Student: What is the target, and where does the binder sit on it?

Tutor: It is MraZ, a bacterial transcriptional regulator. The binder, a nanobody, is modelled against a helix near its C-terminal end and the neighbouring strands. Every effect on binding here is a prediction from computed structures, not a measurement.

Student: The target sequence is: MASFKGTYVHQLDAKARLAFPSRLRAQIPEGGTLTVSAENCLTFYPAVLWSDMERELATLDPLNPDARDTKRQLFGSAEDVTFDKQGRIPIPFHLRDHAGLTKEVVVMGVGDVIELWDATAWQKRHVRIVADASDIMRRARGGVPHSP

The starting nanobody is: EVQLVESGGGLVQAGDSLRLSCTASGRLSRNALVAWFRQAPGKEREFVSVIAFFYGVTDYADSVRGRFSISADSAKNTVYLQMNSLKPEDTAVYYCAVINFRYGSGGVPLGPDVHWGQGTQVTVSS

Structure prediction before any mutation:
């Protein structure tokens, strides 16, 4: 079972290829499946995990409209990808468009999957957290003692 | 460890403009956020504005939106807060802060690291 850790920032090249960090790539030399996430990011699944998800989705009621929408989104957008000699995967346009990928991409190990975020959008999440969570900032330092 | 030096505070009249600067003495991480907070006498420290230092994404407290503008100059390692149409209720000590969100194994969020400056007084008389 893959165990992906760490947060990295890499750049899309002119041909829309993205280098994966070697620590993540070493666990998945054969590549995997890239598709959309419920959030505005991409999720990379190792082959064994993708197979498990396929089996789970096959158990959903085919007449349930929400189940059908889920299958369309995940499978309809999914692309199998393999690494080139330089450890890069191509990111198809429809996936780049969904995630808003431009130049810098956050590559983050999230346990059994890898997430890809546009770096600017990633920072926008953190900017929003600071703006919305003033209580957290008040408790961290400067006005209220912080414990480990 | 980064040290922060705020400058540009002072006494002004309502309707005036003022520009605060916050200069970092050390290297900022690629993901650093820089924020301004303020604290009026007898009140809790409150959020004013934030910028993702290298990415330029910003946000503002509702009370200052449209009047204040935050910007960064990476060459000078400095963040500016342009404060226009100042009101007496903007009177406070303004603090600069560097904020770094960190993530551990498996993407588990670790609490943000926050480094505060010493503050600069802004006083707006009516």
């Amino acid at each position: 079972m893959a165990s992906f850790k760490g947060t990295y920032v890499h750049q899309l090249d002119a041909k829309a290829r993205l280098a994966f960090p070697s620590r993540l790539r070493a666990q998945i030399p054969e590549g995997g499946t890239l598709t959309v996430s419920a959030e505005n990011c991409l999720t990379f699944y190792p082959a064994v995990l993708w197979s498990d998800m396929e089996r789970e989705l096959a158990t959903l009621d085919p007449l349930n409209p929400d189940a059908r929408d889920t299958k369309r989104q995940l499978f309809g957008s999914a692309e199998d990808v393999t690494f080139d000699k330089q450890g890069r995967i191509p990111i198809p346009f429809h996936l780049r468009d969904h995630a808003g990928l431009t130049k810098e991409v956050v590559v983050m190990g999230v346990g059994d999957v890898i997430e890809l975020w546009d770096a600017t959008a990633w920072q926008k999440r953190h900017v929003r957290i600071v703006a919305d969570a003033s209580d957290i900032m008040r408790r961290a330092r400067g006005g209220v003692p912080h414990s480990p | 460890e980064v040290q922060l030096v705020e400058s540009g505070g002072g006494l002004v009249q309502a309707g005036d403009s003022l520009r605060l600067s916050c200069t970092a003495s050390g290297r900022l991480s690629r993901n650093a956020l820089v924020a301004w907070f303020r604290q009026a006498p007898g009140k809790e420290r409150e959020f004013v504005s934030v910028i993702a230092f290298f990415y330029g994404v910003t946000d503002y407290a509702d009370s200052v939106r449209g009047r204040f503008s935050i910007s960064a100059d990476s060459a000078k390692n400095t963040v500016y807060l342009q404060m226009n149409s100042l009101k007496p209720e903007d009177t406070a000590v303004y603090y600069c802060a560097v904020i770094n969100f960190r993530y551990g194994s498996g993407g588990v969020p670790l609490g943000p690291d926050v480094h505060w400056g010493q503050g600069t007084q802004v006083t707006v008389s009516s």

How do they meet?

Tutor: Numbering runs sequentially along each chain, without an antibody scheme. The binder's CDR2 lies along the target helix from Ala119 to Ala131, and its CDR3 covers target Trp122, His126, Ile129 and Val130. From CDR1, Arg30 forms a salt bridge with target Glu104.

Student: What happens on changing glycine 106 to tyrosine in CDR3?

Tutor: The replacement is predicted to be tolerated, without a gain, so the starting design stays. Glycine only grazes the target, whereas tyrosine hydrogen-bonds to target Ser3 and rests against Phe4, Lys5 and Gly111. Binder Ala52 loses touch with target Gln123, which may offset this.

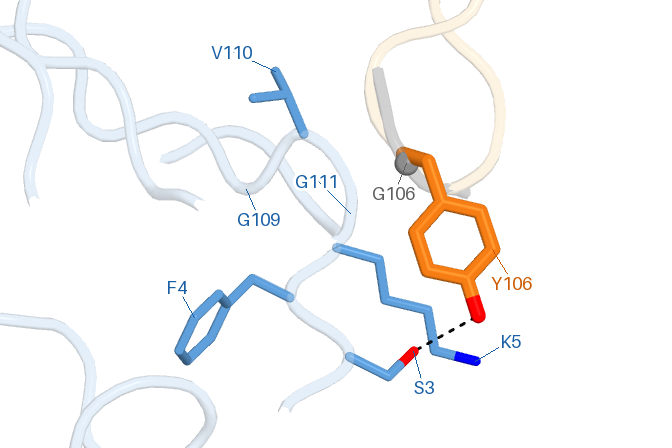
Glycine 106 to tyrosine near target Ser3, Phe4 and Lys5, with the old side chain gray, the new one orange and target residues blue. Only one of the repeated predictions is pictured each time, with dashes for its possible hydrogen bonds; only those that persist from model to model count as bonds in the text.

Student: And tyrosine 103 to phenylalanine with glycine 107 to arginine, both in CDR3?

Tutor: The modelled interaction gets weaker, and the pair is dropped. Lacking the hydroxyl, phenylalanine still touches target His126 but loses the hydrogen bond to it and the contact with Trp122. Arginine finds no lasting partner, and glycine's backbone bond to target Gly109 disappears. The whole binder shifts, and either replacement could be responsible.

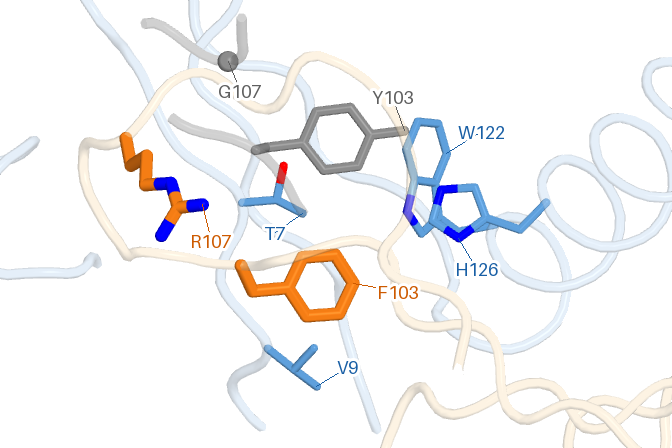
Tyrosine 103 to phenylalanine and glycine 107 to arginine, with the old binder overlaid on the new pose near target Trp122 and His126.

Student: What about valine 57 to isoleucine in CDR2?

Tutor: It is predicted to stabilize the complex and becomes the best design so far. Valine touches target Lys124 and Val127; isoleucine, one carbon larger, also reaches Thr120 and Gln123. Fuller coverage of the helix probably helps, even though binder Asn31 and Gly107 lose backbone hydrogen bonds.

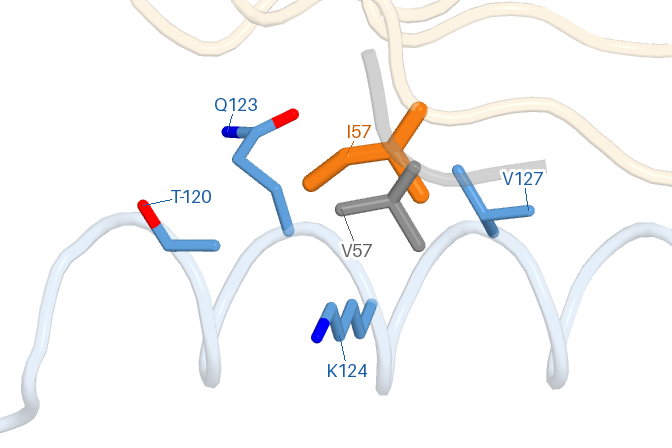
Valine 57 to isoleucine beside target Thr120, Gln123, Lys124 and Val127.

Student: Suppose we add asparagine 31 to leucine in CDR1 and serine 105 to lysine in CDR3?

Tutor: Predicted affinity is higher, and both are carried forward. Asparagine offers a hydrogen bond to target Gln123; leucine bonds to it through the backbone and nestles against Val9, Val106 and Trp122, a patch suited to a nonpolar side chain. Serine merely skims target Gly111, while lysine forms a salt bridge with Asp112. Either or both could supply the gain.

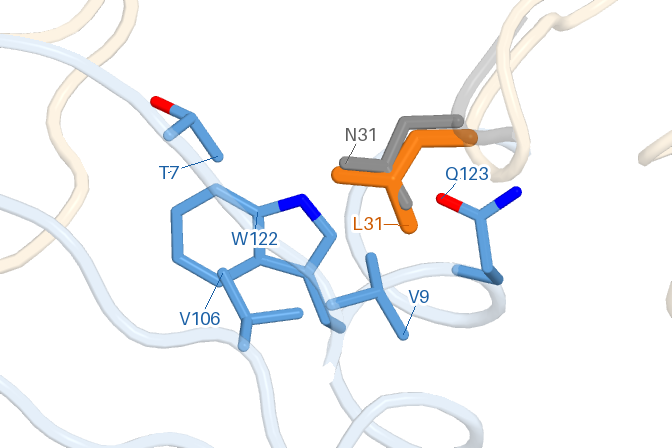
Asparagine 31 to leucine among target Val9, Val106, Trp122 and Gln123.

Student: Then leucine 31 to phenylalanine, with glycine 104 to asparagine in CDR3?

Tutor: The calculation disfavors this variant, so neither is kept. Phenylalanine retains leucine's contacts and adds target Thr7, while asparagine gives up glycine's faint touch on target Met108 and Val110. Binder Val50 and Tyr55 lose packing against target Val127 and Glu104, respectively. The ring may nudge CDR2 aside, but its effect is not isolated.

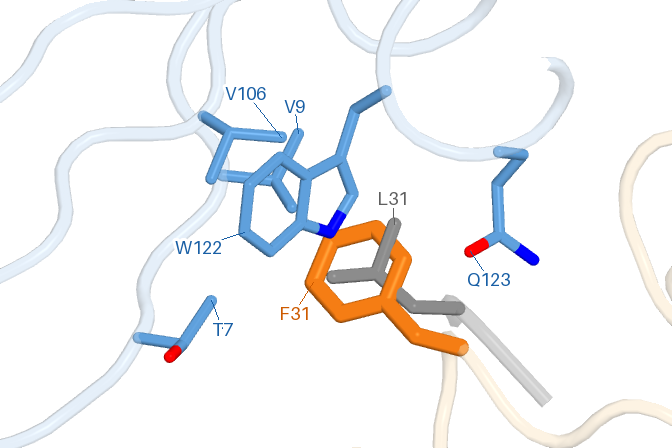
Leucine 31 to phenylalanine near target Thr7, Val9, Val106 and Trp122.

Student: How does glycine 106 to histidine fare?

Tutor: Predicted affinity is about the same, and glycine stays. Its backbone now hydrogen-bonds to target Glu115, and histidine trades that for a backbone bond to Val110, apparently an even exchange.

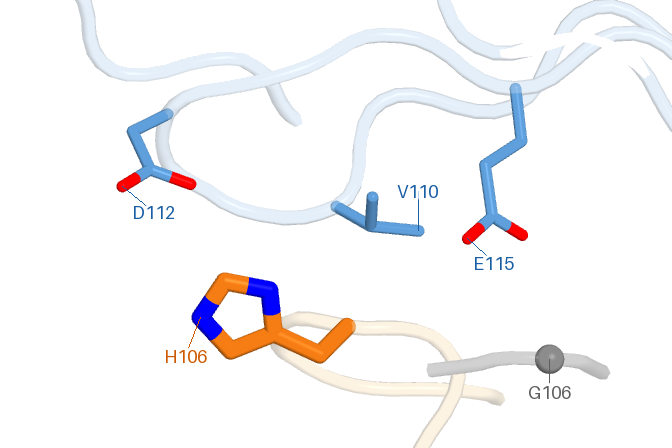
Glycine 106 to histidine near target Val110, Asp112 and Glu115, with the old binder overlaid on the new pose.

Student: What of tyrosine 103 to histidine with proline 112 to valine, both in CDR3?

Tutor: Together they are predicted to be advantageous, giving a new best design so far. Histidine keeps tyrosine's contacts with target Met108, Trp122 and His126, and restores a hydrogen bond to His126 that tyrosine no longer makes. Valine brushes target Ile136 and Ala140, where proline has no steady contact. A compact polar ring plausibly suits this spot, though valine may also contribute.

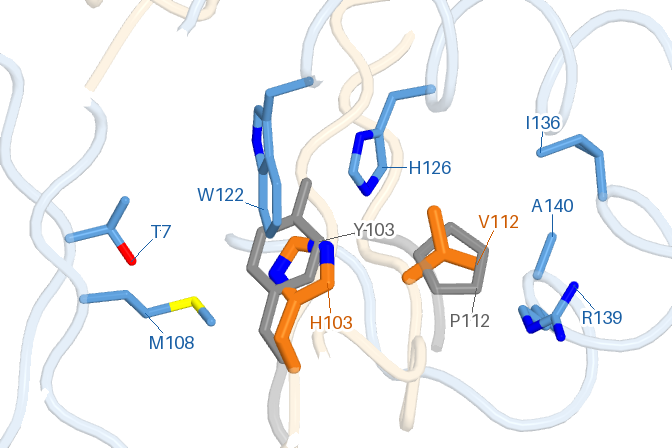
Tyrosine 103 to histidine and proline 112 to valine, with target Met108, Trp122, His126, Ile136 and Ala140.

Student: And glycine 106 to phenylalanine?

Tutor: The modelled interaction is essentially unchanged, so glycine remains. The backbone bond to target Glu115 persists, which needs no particular side chain, and the ring adds no steady contact.

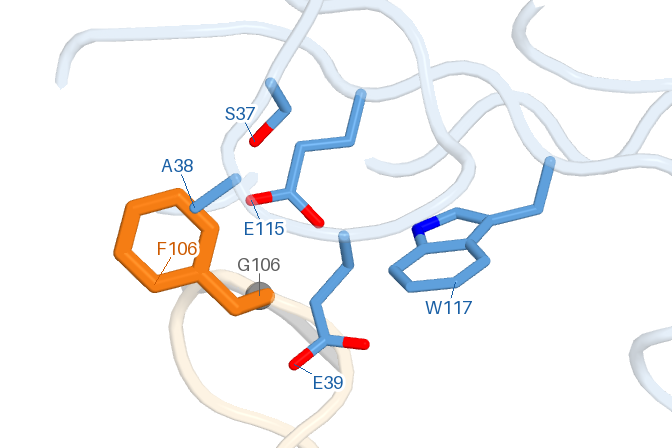
Glycine 106 to phenylalanine near target Glu39, Glu115 and Trp117.

Student: What about alanine 32 to phenylalanine in CDR1 and valine 114 to isoleucine in CDR3?

Tutor: The calculation is indifferent, and neither is adopted. Phenylalanine, like alanine, hardly reaches target Gln123, and isoleucine meets target Ala140 just as valine does. The added bulk seems to find little new surface.

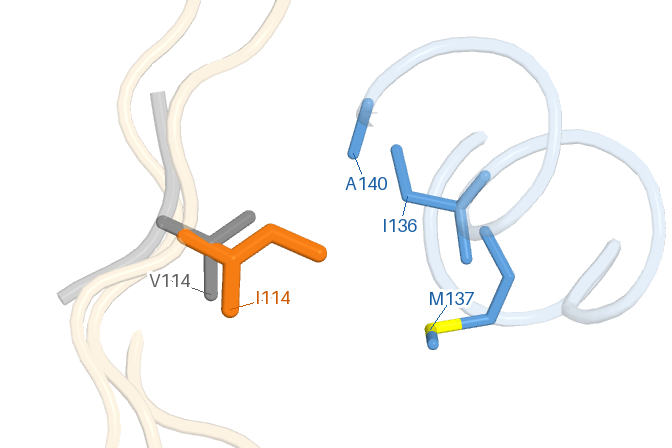
Valine 114 to isoleucine near target Ile136, Met137 and Ala140.

Student: How about isoleucine 57 to arginine, with proline 109 to alanine in CDR3?

Tutor: This is predicted to be severely damaging and is discarded. No reliable binding arrangement emerges, so the new contacts are unknown. Isoleucine lies against target Gln123, Lys124 and Val127, where a long positive side chain might fit poorly and repel the lysine. Proline scarcely touches target Ile129, but may stiffen its loop.

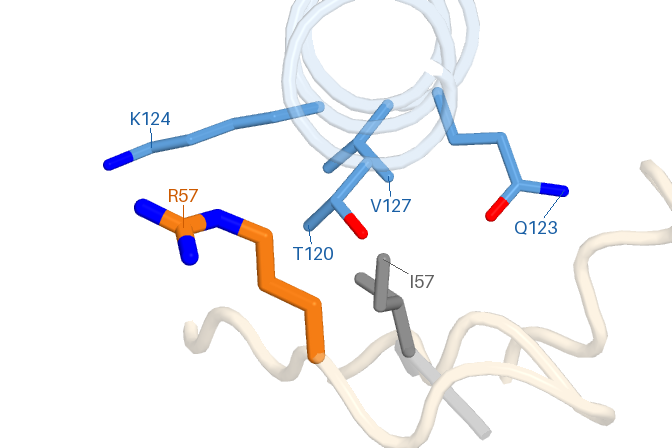
Isoleucine 57 to arginine, with target Thr120, Gln123, Lys124 and Val127.

Student: And arginine 30 to tyrosine, with phenylalanine 101 to leucine in CDR3?

Tutor: Predicted affinity is lower, so both are set aside. Tyrosine still touches target Val9, but replaces the salt bridge to Glu104 with a hydrogen bond and packing. Leucine holds target His126 and Ile129 while losing Val130 and Ile136. Both the lost charge and the reduced nonpolar coverage could matter.

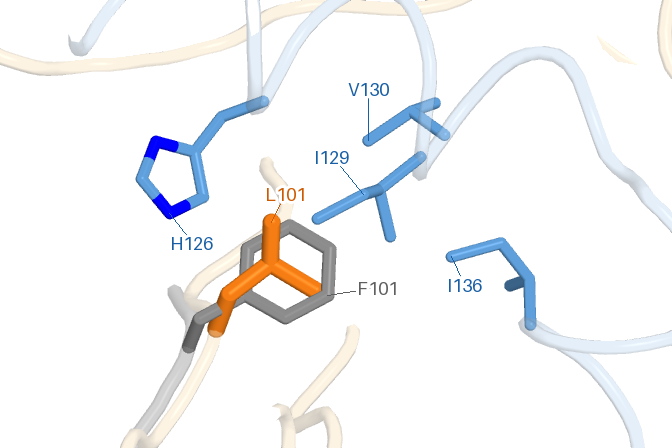
Phenylalanine 101 to leucine beside target His126, Ile129, Val130 and Ile136.

Student: What follows from isoleucine 51 to threonine in CDR2 and glycine 104 to arginine?

Tutor: They are predicted to be tolerated, leaving the best design so far in place. Position 51 only grazes target Val127, and position 104 target Met108 and Val110, both before and after. The binder's framework picks up contacts with target Arg138 and Arg139, without a net benefit.

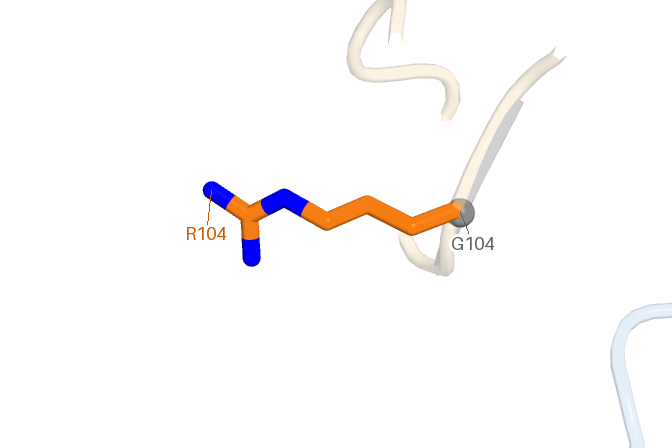
Glycine 104 to arginine, with no target residue close enough to be drawn.

Student: What about alanine 52 to valine and tyrosine 55 to aspartate, both in CDR2?

Tutor: The pair is predicted to destabilize the complex greatly and is rejected. Valine touches target Gln123 as alanine does. Tyrosine hydrogen-bonds to target Glu104 and covers Ala119, Thr120 and Gln123; aspartate bonds to Gln123 but loses that coverage and brings a negative charge close to Glu104. Binder Leu31 also loses target Trp122 and its backbone bond to Gln123. Repulsion is a likely cause, though valine may share the blame.

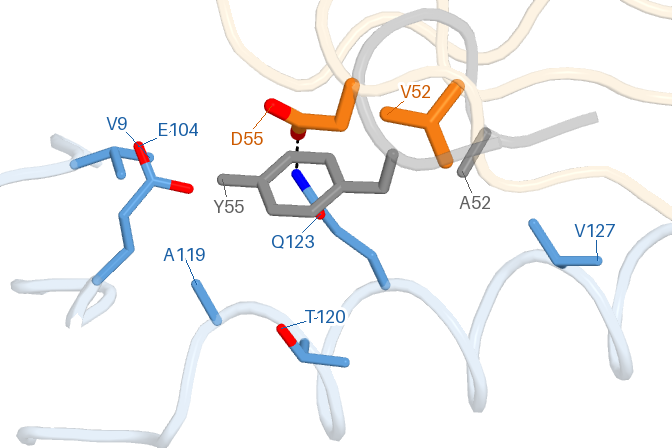
Tyrosine 55 to aspartate and alanine 52 to valine, with target Glu104, Ala119, Thr120 and Gln123.

Student: And tyrosine 55 to glycine alone?

Tutor: The modelled interaction gets weaker, so tyrosine stays. Glycine loses the bond to target Glu104 and the packing along the helix, leaving a faint touch on Gln123. Binder Leu31 again loses its backbone bond. This single replacement suggests that the tyrosine side chain itself matters.

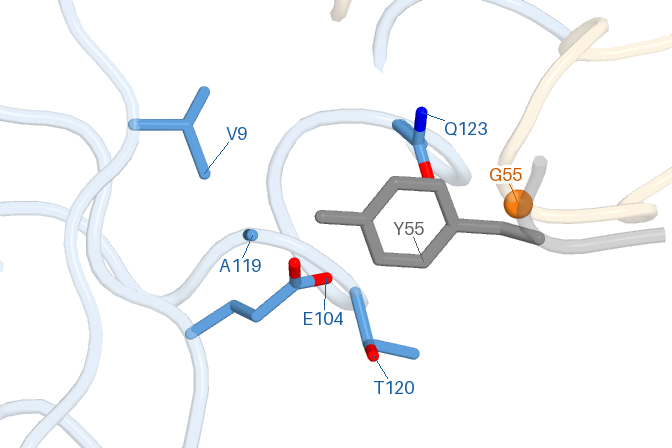
Tyrosine 55 to glycine near target Glu104, Ala119, Thr120 and Gln123.

Student: What about lysine 105 to arginine with valine 114 to phenylalanine?

Tutor: Predicted affinity hardly moves, and neither is taken up. Arginine preserves the salt bridge to target Asp112 and the contact with Val110, adding Val113. Phenylalanine extends beyond target Ala140 to Ile136 and Met137. The contacts do not explain why this brings no gain.

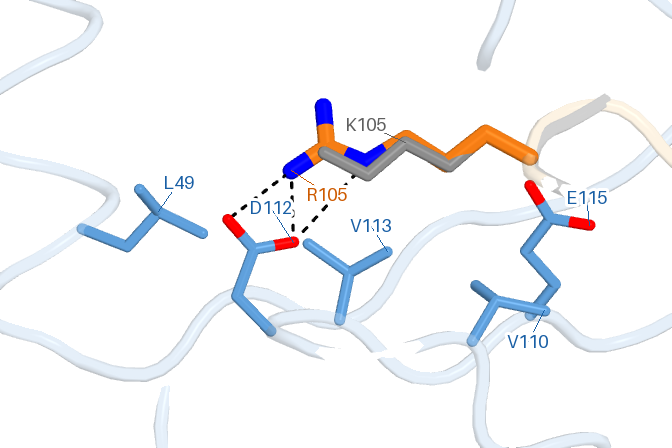
Lysine 105 to arginine beside target Val110, Asp112 and Val113.

Student: And isoleucine 57 to glycine with phenylalanine 101 to leucine?

Tutor: This variant is strongly disfavored by the calculation and is dropped. Glycine loses target Gln123 and Lys124 and only skims Val127. Leucine keeps target His126 but loses Ile129, Val130 and Ile136. Thinning the nonpolar packing at both places probably explains the large loss.

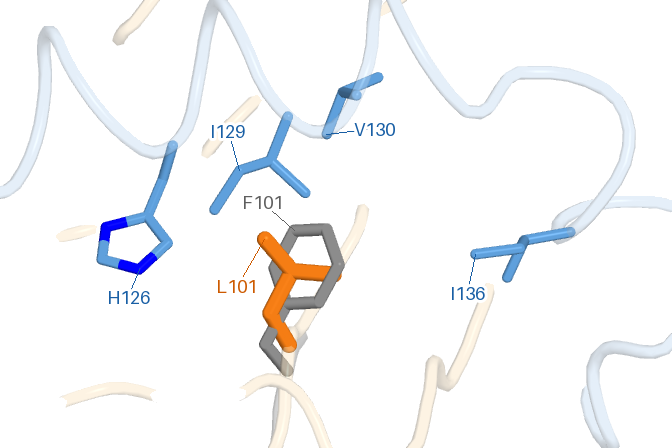
Phenylalanine 101 to leucine, with target His126, Ile129, Val130 and Ile136.

Student: How about tyrosine 55 to glutamine with lysine 105 to isoleucine?

Tutor: They are predicted to destabilize the complex, so neither is kept. Glutamine hydrogen-bonds to target Glu104 and Gln123, but no longer covers Ala119 and Thr120. Isoleucine still touches target Val110 but cannot form the salt bridge to Asp112. The missing ring, the missing charge or both may be responsible.

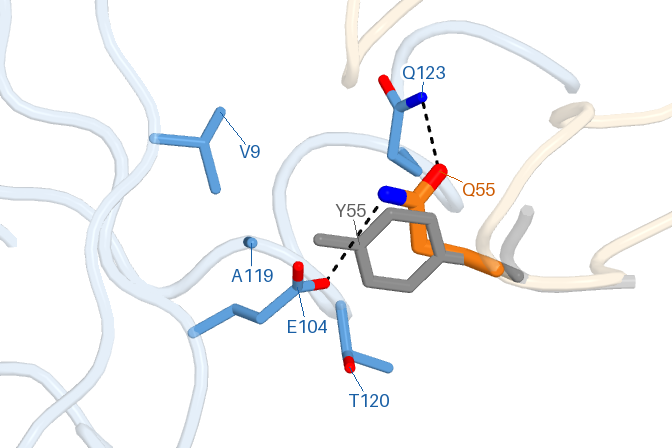
Tyrosine 55 to glutamine near target Glu104, Ala119, Thr120 and Gln123.

Student: Which design is best overall?

Tutor: The one combining binder Leu31, Ile57, His103, Lys105 and Val112. Its predicted affinity is far higher than the starting design's, and its interface is modelled with confidence.

Its sequence is: EVQLVESGGGLVQAGDSLRLSCTASGRLSRLALVAWFRQAPGKEREFVSVIAFFYGITDYADSVRGRFSISADSAKNTVYLQMNSLKPEDTAVYYCAVINFRHGKGGVPLGVDVHWGQGTQVTVSS

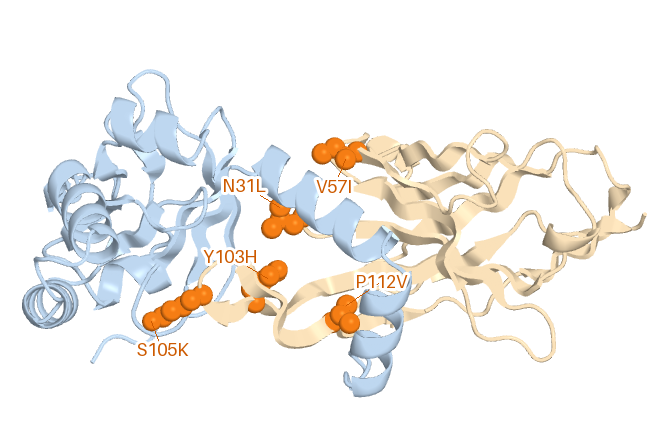
The whole final complex, with the target pale blue, the binder pale orange and side chains that differ from the start as orange spheres.

Student: So what does this target want from a binder?

Tutor: The predictions favor nonpolar coverage of the helix and adjoining strands: binder Ile57 against target Gln123, Lys124 and Val127, Phe101 against His126, Ile129, Val130 and Ile136, and Leu31 against Val9, Val106 and Trp122. They favor rings that both pack and hydrogen-bond, with binder Tyr55 reaching target Glu104 and binder His103 reaching target His126. Positive side chains at binder positions 30 and 105 complement target Glu104 and Asp112. Only positions 55 and 57 among these are changed in isolation, so the other preferences are less certain.

The predictions argue against shrinking binder positions 55, 57 or 101, placing an acid near target Glu104, or putting arginine at binder position 57. Extra bulk at binder positions 32, 106 and 114 appears tolerated, but brings no predicted gain.